Designing a nanobody against a Bacillaceae IDEAL domain-containing protein

How can one binder cover greasy side chains, pair with an exposed backbone and accommodate a charge, all within one small site? An IDEAL domain-containing protein from Bacillaceae posed this problem. Burying nonpolar surface is generally favorable, but a polar group stripped of water needs a new partner.

Target sequence: MDVNGKIIQGEFDRINDEFVLNQVKHFTTQSTLNKDQMDSIYDYLMNHKDEEDGQILTLNEQMLVRLSQEESSQFIEDLNQIRDLYE

Starting nanobody (VHH) sequence: EVQLVESGGGVVQPGRSLRLSCAASGFTLSDYSVHWVRQAPGKGLEWIGNIRSSGSTNYNPSLKSLVTISRDDSTNTLYLQMNSLRAEDTAIYYCARNVGKDITPGALGVLASWGKGTLVTVSS

Folding the sequences together gives this model.
């Protein structure tokens, strides 16, 4: 099932109960996120949503991607939609 | 409380080596992917490398020949060895932990639990 959010895009794999992430902002990637990983990221971002400097992601283990506070809020919205797809 | 505290910074002559430390408390360092990141004056953040729970390391290709990351599980401490230091290596050096345990390899991380940094000044 395709997921097209404001910050991330990917596909939910119902057979393996995993989200296959293939894009963050304008950067292409390939990563899988299980429920525990998704919940950990979501919980951290929710607890830090008011930080004015935003958040720092690592992508492809070598690239830092800064999210503004607004982008972090949009990311949280995207993750919340995906979290409902896990069993 | 999860904390990371960097130390070992200071003024060093070009061409010399320096080892930075990152003491972790409140979590077991070997359960997480932990990173070194630096910020030169007036510049953005630069990723140096990481060490995964497995002990596997990854490095910024531009720095790979100059740095080594290691971990001492008995003291819960992360290290960054830097060799052949140059003026452009002047920066505040941070360690930071990935959100969530390093159970499954993945290309996405969110950096959390940043230390306050340790300043390295390379001055001739």
């Amino acid at each position: 099932m395709d997921v097209n959010g404001k910050i991330i895009q990917g596909e939910f794999d119902r057979i393996n109960d995993e989200f296959v992430l293939n894009q963050v902002k304008h950067f292409t990637t390939q990563s899988t996120l299980n429920k525990d990983q998704m919940d950990s990221i979501y919980d951290y971002l929710m607890n830090h949503k008011d930080e004015e400097d935003g958040q720092i992601l690592t992508l492809n283990e070598q690239m830092l991607v800064r999210l503004s506070q607004e982008e972090s809020s949009q990311f949280i919205e995207d993750l919340n939609q995906i979290r409902d797809l896990y069993e | 409380e999860v904390q990371l505290v960097e130390s070992g910074g200071g003024v060093v002559q070009p061409g010399r080596s320096l080892r930075l430390s990152c003491a972790a408390s409140g979590f077991t360092l070997s359960d997480y992917s932990v990173h070194w990141v630096r910020q030169a004056p007036g510049k953005g953040l630069e990723w140096i490398g990481n060490i995964r729970s497995s002990g596997s390391t990854n490095y910024n290709p531009s720095l790979k020949s100059l740095v080594t990351i290691s971990r001492d599980d008995s003291t819960n401490t992360l290290y960054l060895q830097m060799n052949s230091l140059r003026a452009e290596d002047t920066a505040i050096y941070y360690c930071a932990r990935n959100v969530g345990k390093d159970i499954t390899p993945g290309a996405l991380g969110v950096l959390a639990s940043w230390g306050k940094g340790t300043l390295v000044t390379v001055s001739s």

Every structure and effect on binding described here came from computation, not experiment. Residues are numbered sequentially along each chain, rather than by an antibody convention.

In the starting model, the binder's third complementarity-determining loop, CDR3, lay against a target helix bearing Ser40, Ile41 and Tyr44, and made backbone hydrogen bonds to a target strand at Ile56 and Thr58. The binder's framework covered target Ile56 and Leu64, while CDR2 met Glu61 in a target loop. Each design was built from and compared with the baseline, meaning the best design up to that point.

1. The substitution p.Ala112Val enlarged a CDR3 residue that rested against target Tyr44. Following it, the complex showed improved predicted binding, and this design became the baseline. Val112 still met Tyr44, probably covering more of the ring. Contacts also shifted elsewhere: binder Val37 reached target Leu64, and binder Asn50 replaced Asn58 as a hydrogen-bond partner of target Glu61.

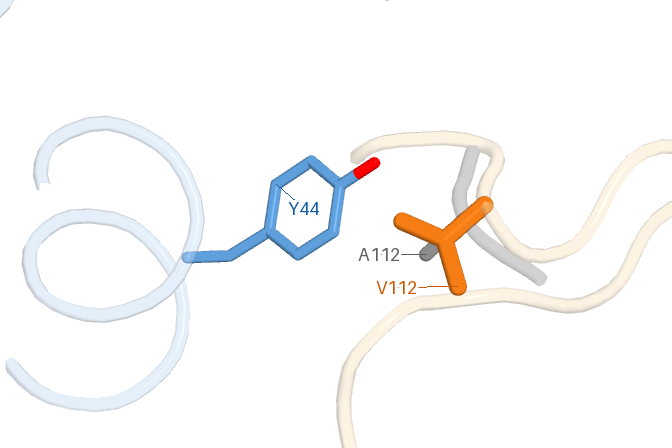
The p.Ala112Val substitution beside target Tyr44, with the old side chain gray, the new one orange and the target blue. Throughout, dashed lines are the polar contacts of just the one model drawn; the description keeps to bonds found in a majority of the models.

2. The substitution p.Val99Leu lengthened another CDR3 side chain touching target Tyr44. In this variant, the modelled bond with the target was stronger than in the baseline, so Leu99 was carried forward with Val112. Leucine contacted both Ile41 and Tyr44 of the target, suggesting that its extra reach suited this nonpolar face of the helix.

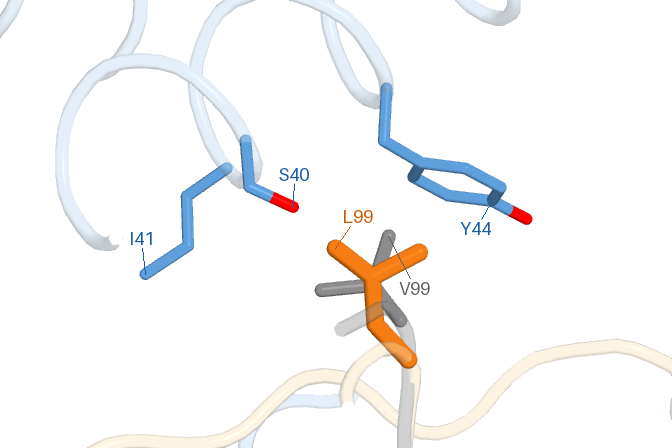
The p.Val99Leu substitution with target Ser40, Ile41 and Tyr44.

3. This design combined p.Arg52Tyr and p.Asn58Arg in CDR2 with p.Leu99Val. Arg52 had formed a salt bridge and Asn58 a hydrogen bond with target Glu61, while Leu99 lay against target Ile41 and Tyr44. Predicted binding worsened. Tyr52 leaned on Glu61, Arg58 took over the salt bridge and hydrogen-bonded to target Asn60 and Gln62, and Val99 kept the helix contacts. Undoing the preceding gain plausibly contributed, but the CDR2 effects could not be separated.

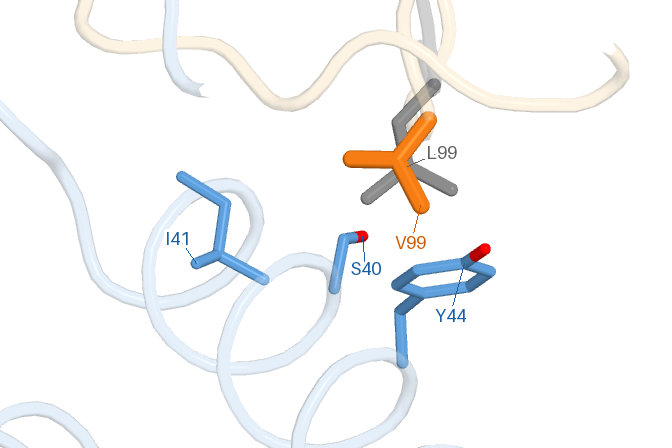
The p.Leu99Val substitution with target Ser40, Ile41 and Tyr44.

4. With p.Gly100Ile, a CDR3 position lacking any stable target contact acquired a side chain. The change seemed to do little to predicted binding, and the baseline stood. Ile100 reached target Gln37, Ser40 and Ile41, so added contact alone did not guarantee a gain.

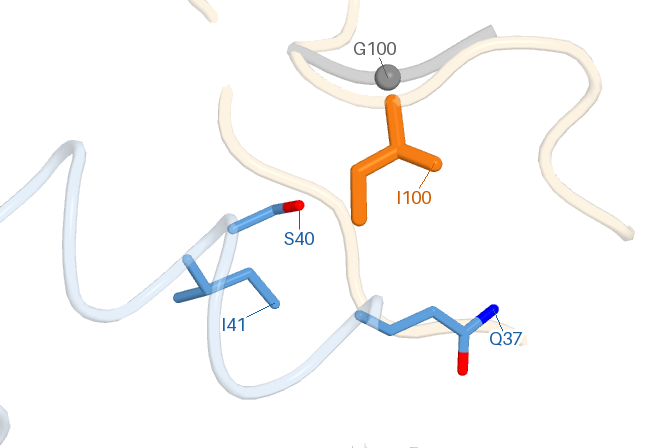
The p.Gly100Ile substitution with target Gln37, Ser40 and Ile41.

5. The substitution p.Asp102Asn removed the charge from a CDR3 residue with no lasting target partner. Afterward, the complex showed essentially unchanged computed binding, and Asp102 stayed. The asparagine only grazed target Gln37, and was probably too peripheral to matter.

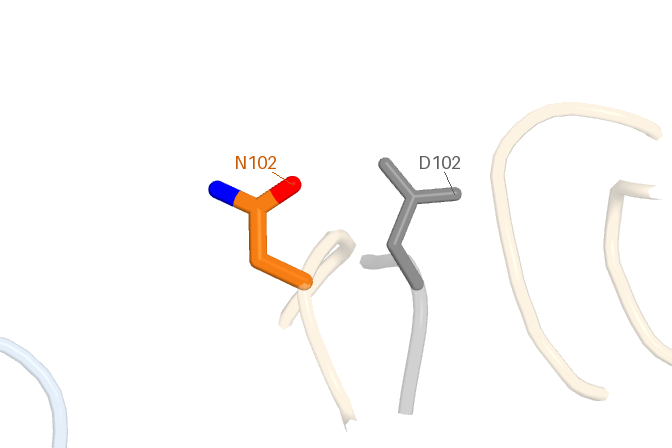
The p.Asp102Asn substitution, with no target residue near enough to draw.

6. The substitution p.Leu99Asp put a carboxylate where leucine had met target Ile41 and Tyr44. In this variant, the predicted bond was far weaker than in the baseline. Asp99 hydrogen-bonded to target Ser40 but lost the nonpolar contacts. That bond probably could not repay the lost packing and the cost of partly dehydrating a charge.

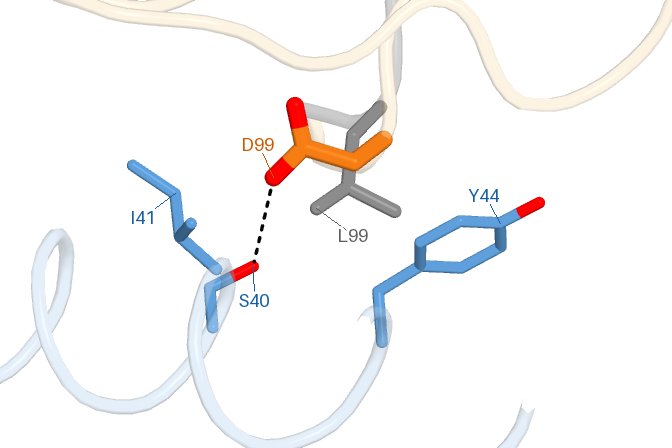
The p.Leu99Asp substitution with target Ser40, Ile41 and Tyr44.

7. With p.Val112Ser, a small polar residue replaced the valine against target Tyr44. Modelled binding worsened. Ser112 still touched Tyr44 and added a hydrogen bond through its own backbone, but binder Leu99 lost target Ile41, and binder Val110 lost target Leu57. Valine may therefore have helped to seat its nonpolar neighbors.

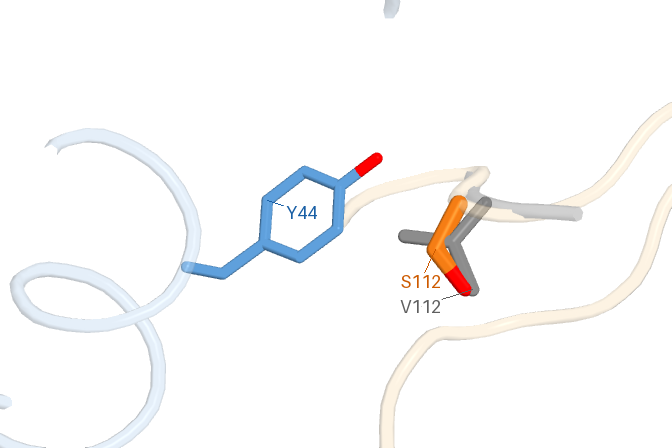
The p.Val112Ser substitution beside target Tyr44.

8. This design joined p.Arg52Trp, p.Ala107Tyr and p.Val112Ile. Arg52 had paired with target Glu61, Ala107 in CDR3 had brushed target Ser31 and Thr58 through Glu61, and Val112 had met target Tyr44. The changes seemed to hurt predicted binding. Trp52 lay against Glu61 without a salt bridge, Tyr107 only skimmed Ser31 and Thr58, and Ile112 stayed on Tyr44. Losing the charge pair was a plausible cause, though no substitution was isolated.

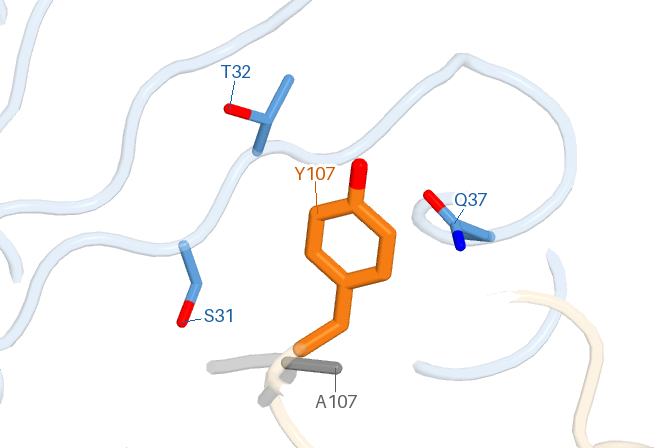
The p.Ala107Tyr substitution with target Ser31, Thr32 and Gln37.

9. Here p.Ile103Ser, p.Ala107Gly and p.Val112Asp came together in CDR3. Ile103 had no regular partner, Ala107 made only glancing contacts, and Val112 rested on target Tyr44. Following these substitutions, the complex showed impaired predicted binding. Ser103 remained free, Gly107 paired backbones with target Asn60, and Asp112 kept Tyr44, adding a backbone hydrogen bond. Given the serine result, polarity at position 112 was a reasonable but unproven suspect.

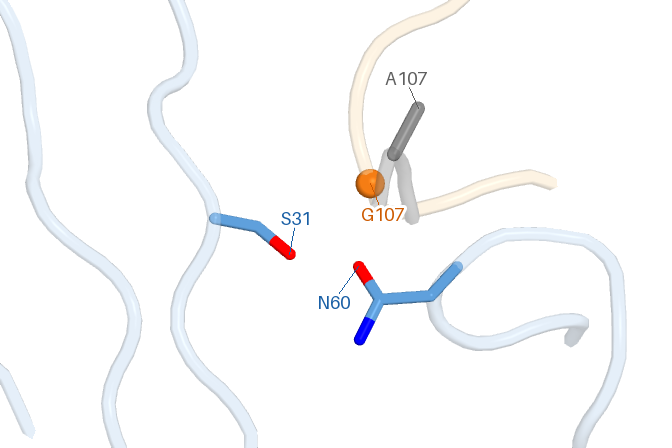
The p.Ala107Gly substitution with target Ser31 and Asn60.

10. This design combined p.His35Tyr in CDR1 with p.Pro105His and p.Val112Lys in CDR3. His35 had lightly touched target Thr58 and Glu61, Pro105 had grazed target Asn60 and Glu61, and Val112 had met target Tyr44. In this variant, the computed bond was far weaker than in the baseline. Tyr35 pressed on Thr58, His105 hydrogen-bonded to Glu61, and Lys112 remained against Tyr44, while binder Leu99 lost target Ile41. Lysine may have unsettled the nonpolar cluster, though the other substitutions could have shared the blame.

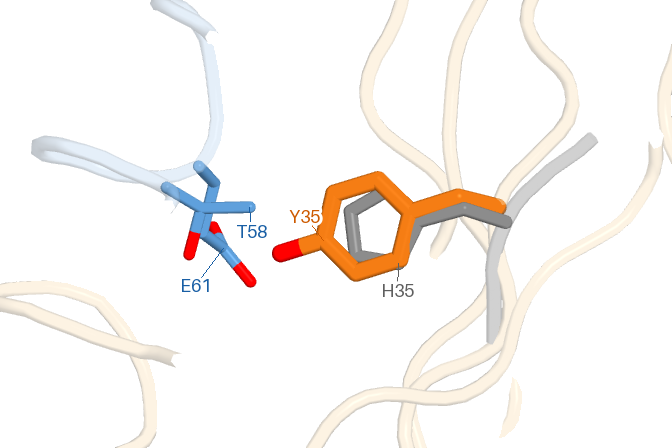
The p.His35Tyr substitution with target Thr58 and Glu61.

11. The substitution p.Leu111His altered a CDR3 residue that paired backbones with target Ile56 and nestled against Ile56 and Thr58. Predicted binding worsened sharply. His111 kept the Ile56 contacts and hydrogen-bonded to Thr58, but binder Asn98 and Gly109 lost hydrogen bonding to that threonine. The polar ring probably disturbed an existing network while fitting the strand less well than leucine.

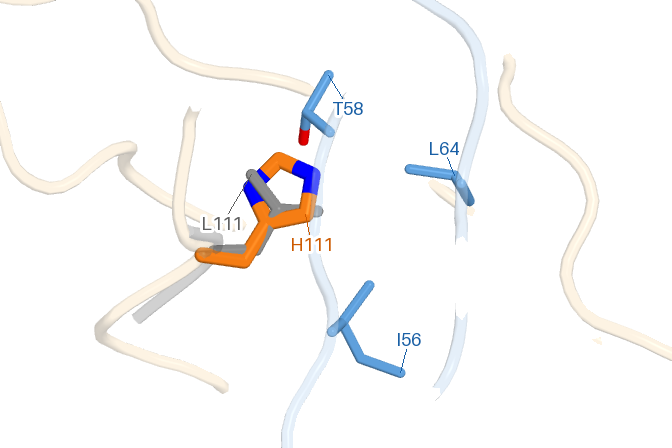
The p.Leu111His substitution with target Ile56, Thr58 and Leu64.

12. With p.Gly109Asn, a side chain was added where the CDR3 backbone hydrogen-bonded to target Thr58. The change seemed to do almost nothing to predicted binding and was not kept. The backbone-to-backbone pairing survived, although other bonds to Thr58, including that from binder Asn98, disappeared. These appeared dispensable here, which made side-chain fit the likelier explanation for design 11.

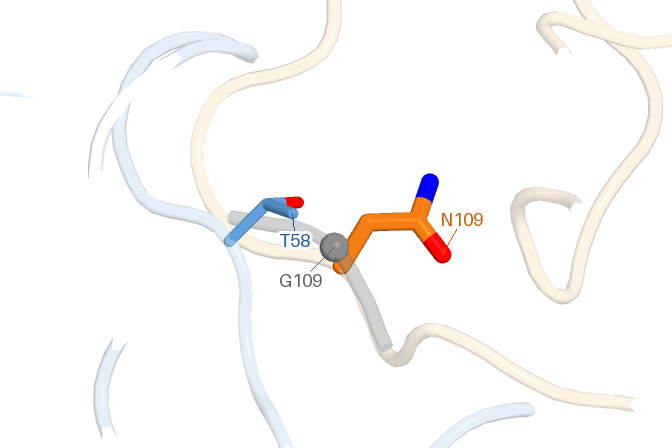
The p.Gly109Asn substitution beside target Thr58.

13. This design carried p.Ala107Arg, p.Leu108Asp and p.Leu111Gly. Ala107 had only skimmed the target, whereas Leu108 sat among target Leu21, Leu33, Ile41 and Leu57, and Leu111 covered target Ile56 and Thr58. Following the substitutions, the complex showed severely impaired predicted binding. The binder could not be placed reliably, so its new contacts were unknown. Charging one nonpolar anchor and removing another plausibly undermined the interface.

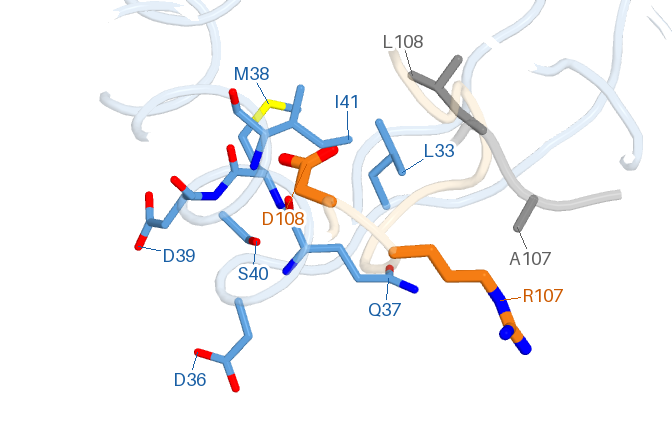
The p.Leu108Asp and p.Ala107Arg substitutions laid onto the earlier design's pose, with target Leu33 and Asp36 through Ile41.

14. The substitution p.Val112Tyr brought an aromatic ring to the position facing target Tyr44. In this variant, the modelled bond was much weaker than in the baseline. Tyr112 still touched Tyr44, and the small contact changes elsewhere did not explain so large a loss. The ring may simply have been too bulky.

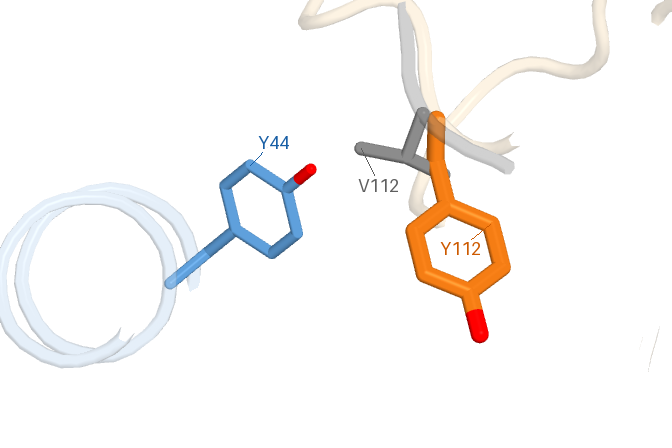
The p.Val112Tyr substitution beside target Tyr44.

15. With p.Gly106Pro, a rigid residue replaced a CDR3 glycine whose backbone hydrogen-bonded to target Ser31. Predicted binding held, and the baseline was retained. Pro106 gave up that bond and leaned on target Glu61, while binder Ala107 settled against Ser31. Gains and losses may have cancelled.

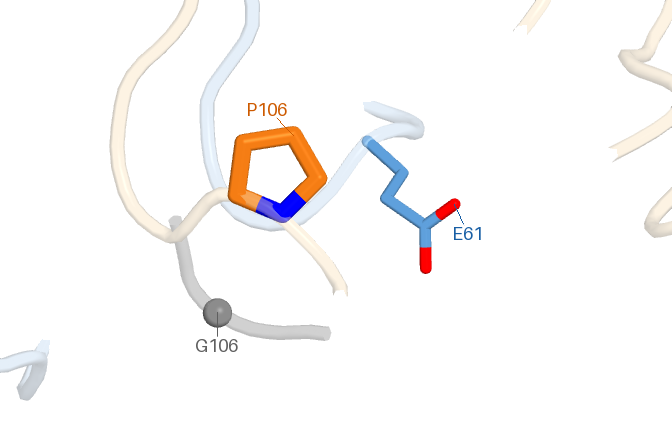
The p.Gly106Pro substitution beside target Glu61, with the old binder laid onto the new pose.

16. The substitution p.Ile103Leu moved the branch point of a CDR3 side chain with no persistent target contact. It seemed to make little difference to computed binding and was not adopted. Leu103 merely brushed target Glu61, consistent with a position at the fringe of the interface.

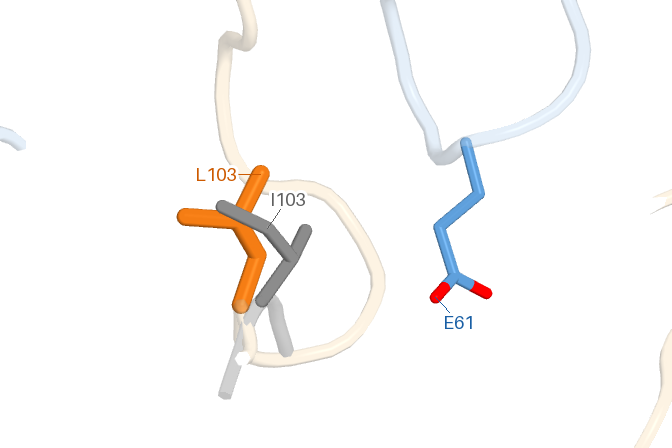
The p.Ile103Leu substitution beside target Glu61.

17. The substitution p.Pro105Arg placed a positive charge where proline had grazed target Asn60 and Glu61. Following it, the complex showed about the same predicted binding, and Pro105 stayed. Arg105 found no stable partner, suggesting that a charge near Glu61 offered little unless it was positioned to pair.

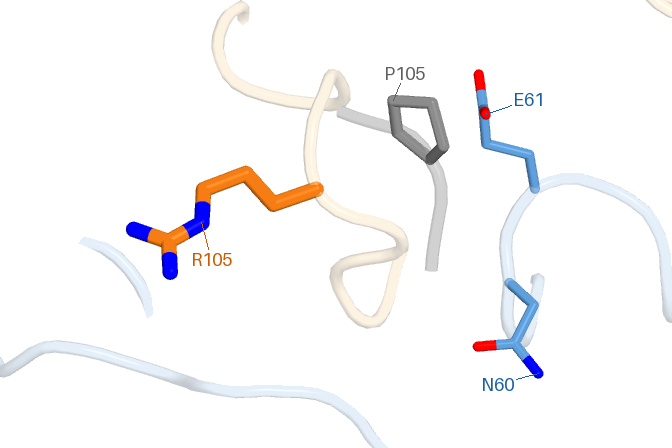
The p.Pro105Arg substitution with target Asn60 and Glu61.

18. With p.Leu111Val, the side chain lying over target Ile56 and Thr58 was shortened. In this variant, the predicted bond was far weaker than in the baseline. Val111 preserved both backbone pairing and packing with Ile56 but no longer reached Thr58. Together with the histidine result, this implied a need for leucine's shape as well as its nonpolar character.

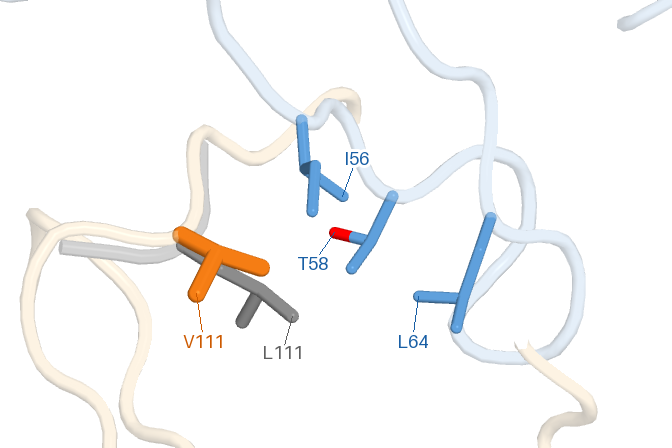
The p.Leu111Val substitution with target Ile56, Thr58 and Leu64.

19. This design combined p.Gly100Ile, p.Ile103Leu and p.Thr104Pro, all at CDR3 positions without stable target contacts. The changes seemed to help predicted binding, and all three entered the baseline. Ile100 lay against target Gln37 and Ile41, while Leu103 and Pro104 had no lasting partners. The first two substitutions had each been neutral alone, and the third was never isolated. Proline may have stiffened the loop so that the Ile100 contacts paid off, but contacts alone did not explain the gain.

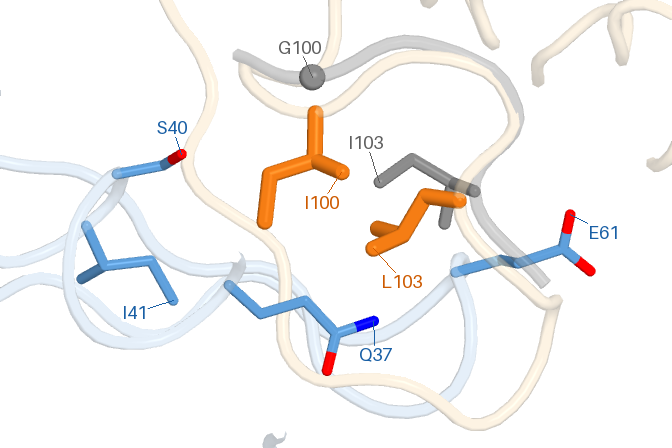
The p.Gly100Ile and p.Ile103Leu substitutions with target Gln37, Ser40, Ile41 and Glu61.

Design 19 was the best overall and was predicted to bind far better than the starting nanobody. It carried p.Val99Leu, p.Gly100Ile, p.Ile103Leu, p.Thr104Pro and p.Ala112Val.

Final sequence: EVQLVESGGGVVQPGRSLRLSCAASGFTLSDYSVHWVRQAPGKGLEWIGNIRSSGSTNYNPSLKSLVTISRDDSTNTLYLQMNSLRAEDTAIYYCARNLIKDLPPGALGVLVSWGKGTLVTVSS

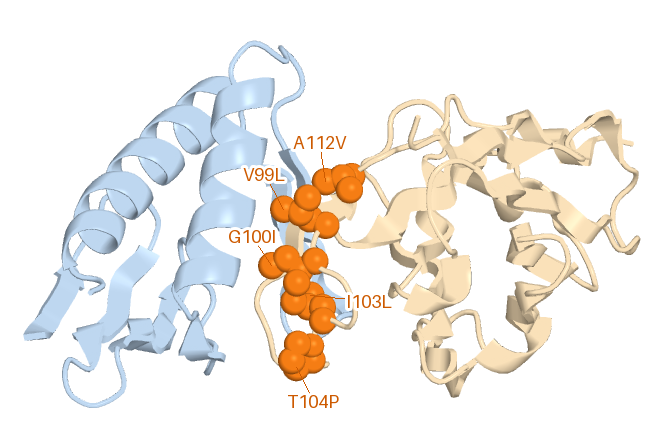
The whole final complex, with the target pale blue, the binder pale orange and the side chains that differ from the start as orange spheres.

The predictions favored a binder with closely fitted aliphatic side chains in CDR3. Against the target helix, they preferred leucine at binder position 99 and valine at 112. Against the strand, they strongly preferred leucine at 111, which joined Gly109 in backbone pairing with target Ile56 and Thr58. Binder Leu108 and Val110 covered the nonpolar patch around target Leu57, while framework Val37, Leu45, Trp47 and Trp114 covered target Ile56 and Leu64, although none of these binder residues was varied alone.

At the polar edge, the best model met target Glu61 with binder Arg52, Asn50 and Asn58. Both designs with an aromatic residue at 52 fared worse, though each carried other substitutions. Binder positions 100 to 106 tolerated every single substitution tried, and the predictions favored Ile100, Leu103 and Pro104 as a set.

The predictions argued against aspartate at binder position 99, serine or tyrosine at 112, and histidine or valine at 111, and less directly against charge at 108 or 112. At these nonpolar positions, they favored keeping a well-fitted side chain over trading it for a new hydrogen bond.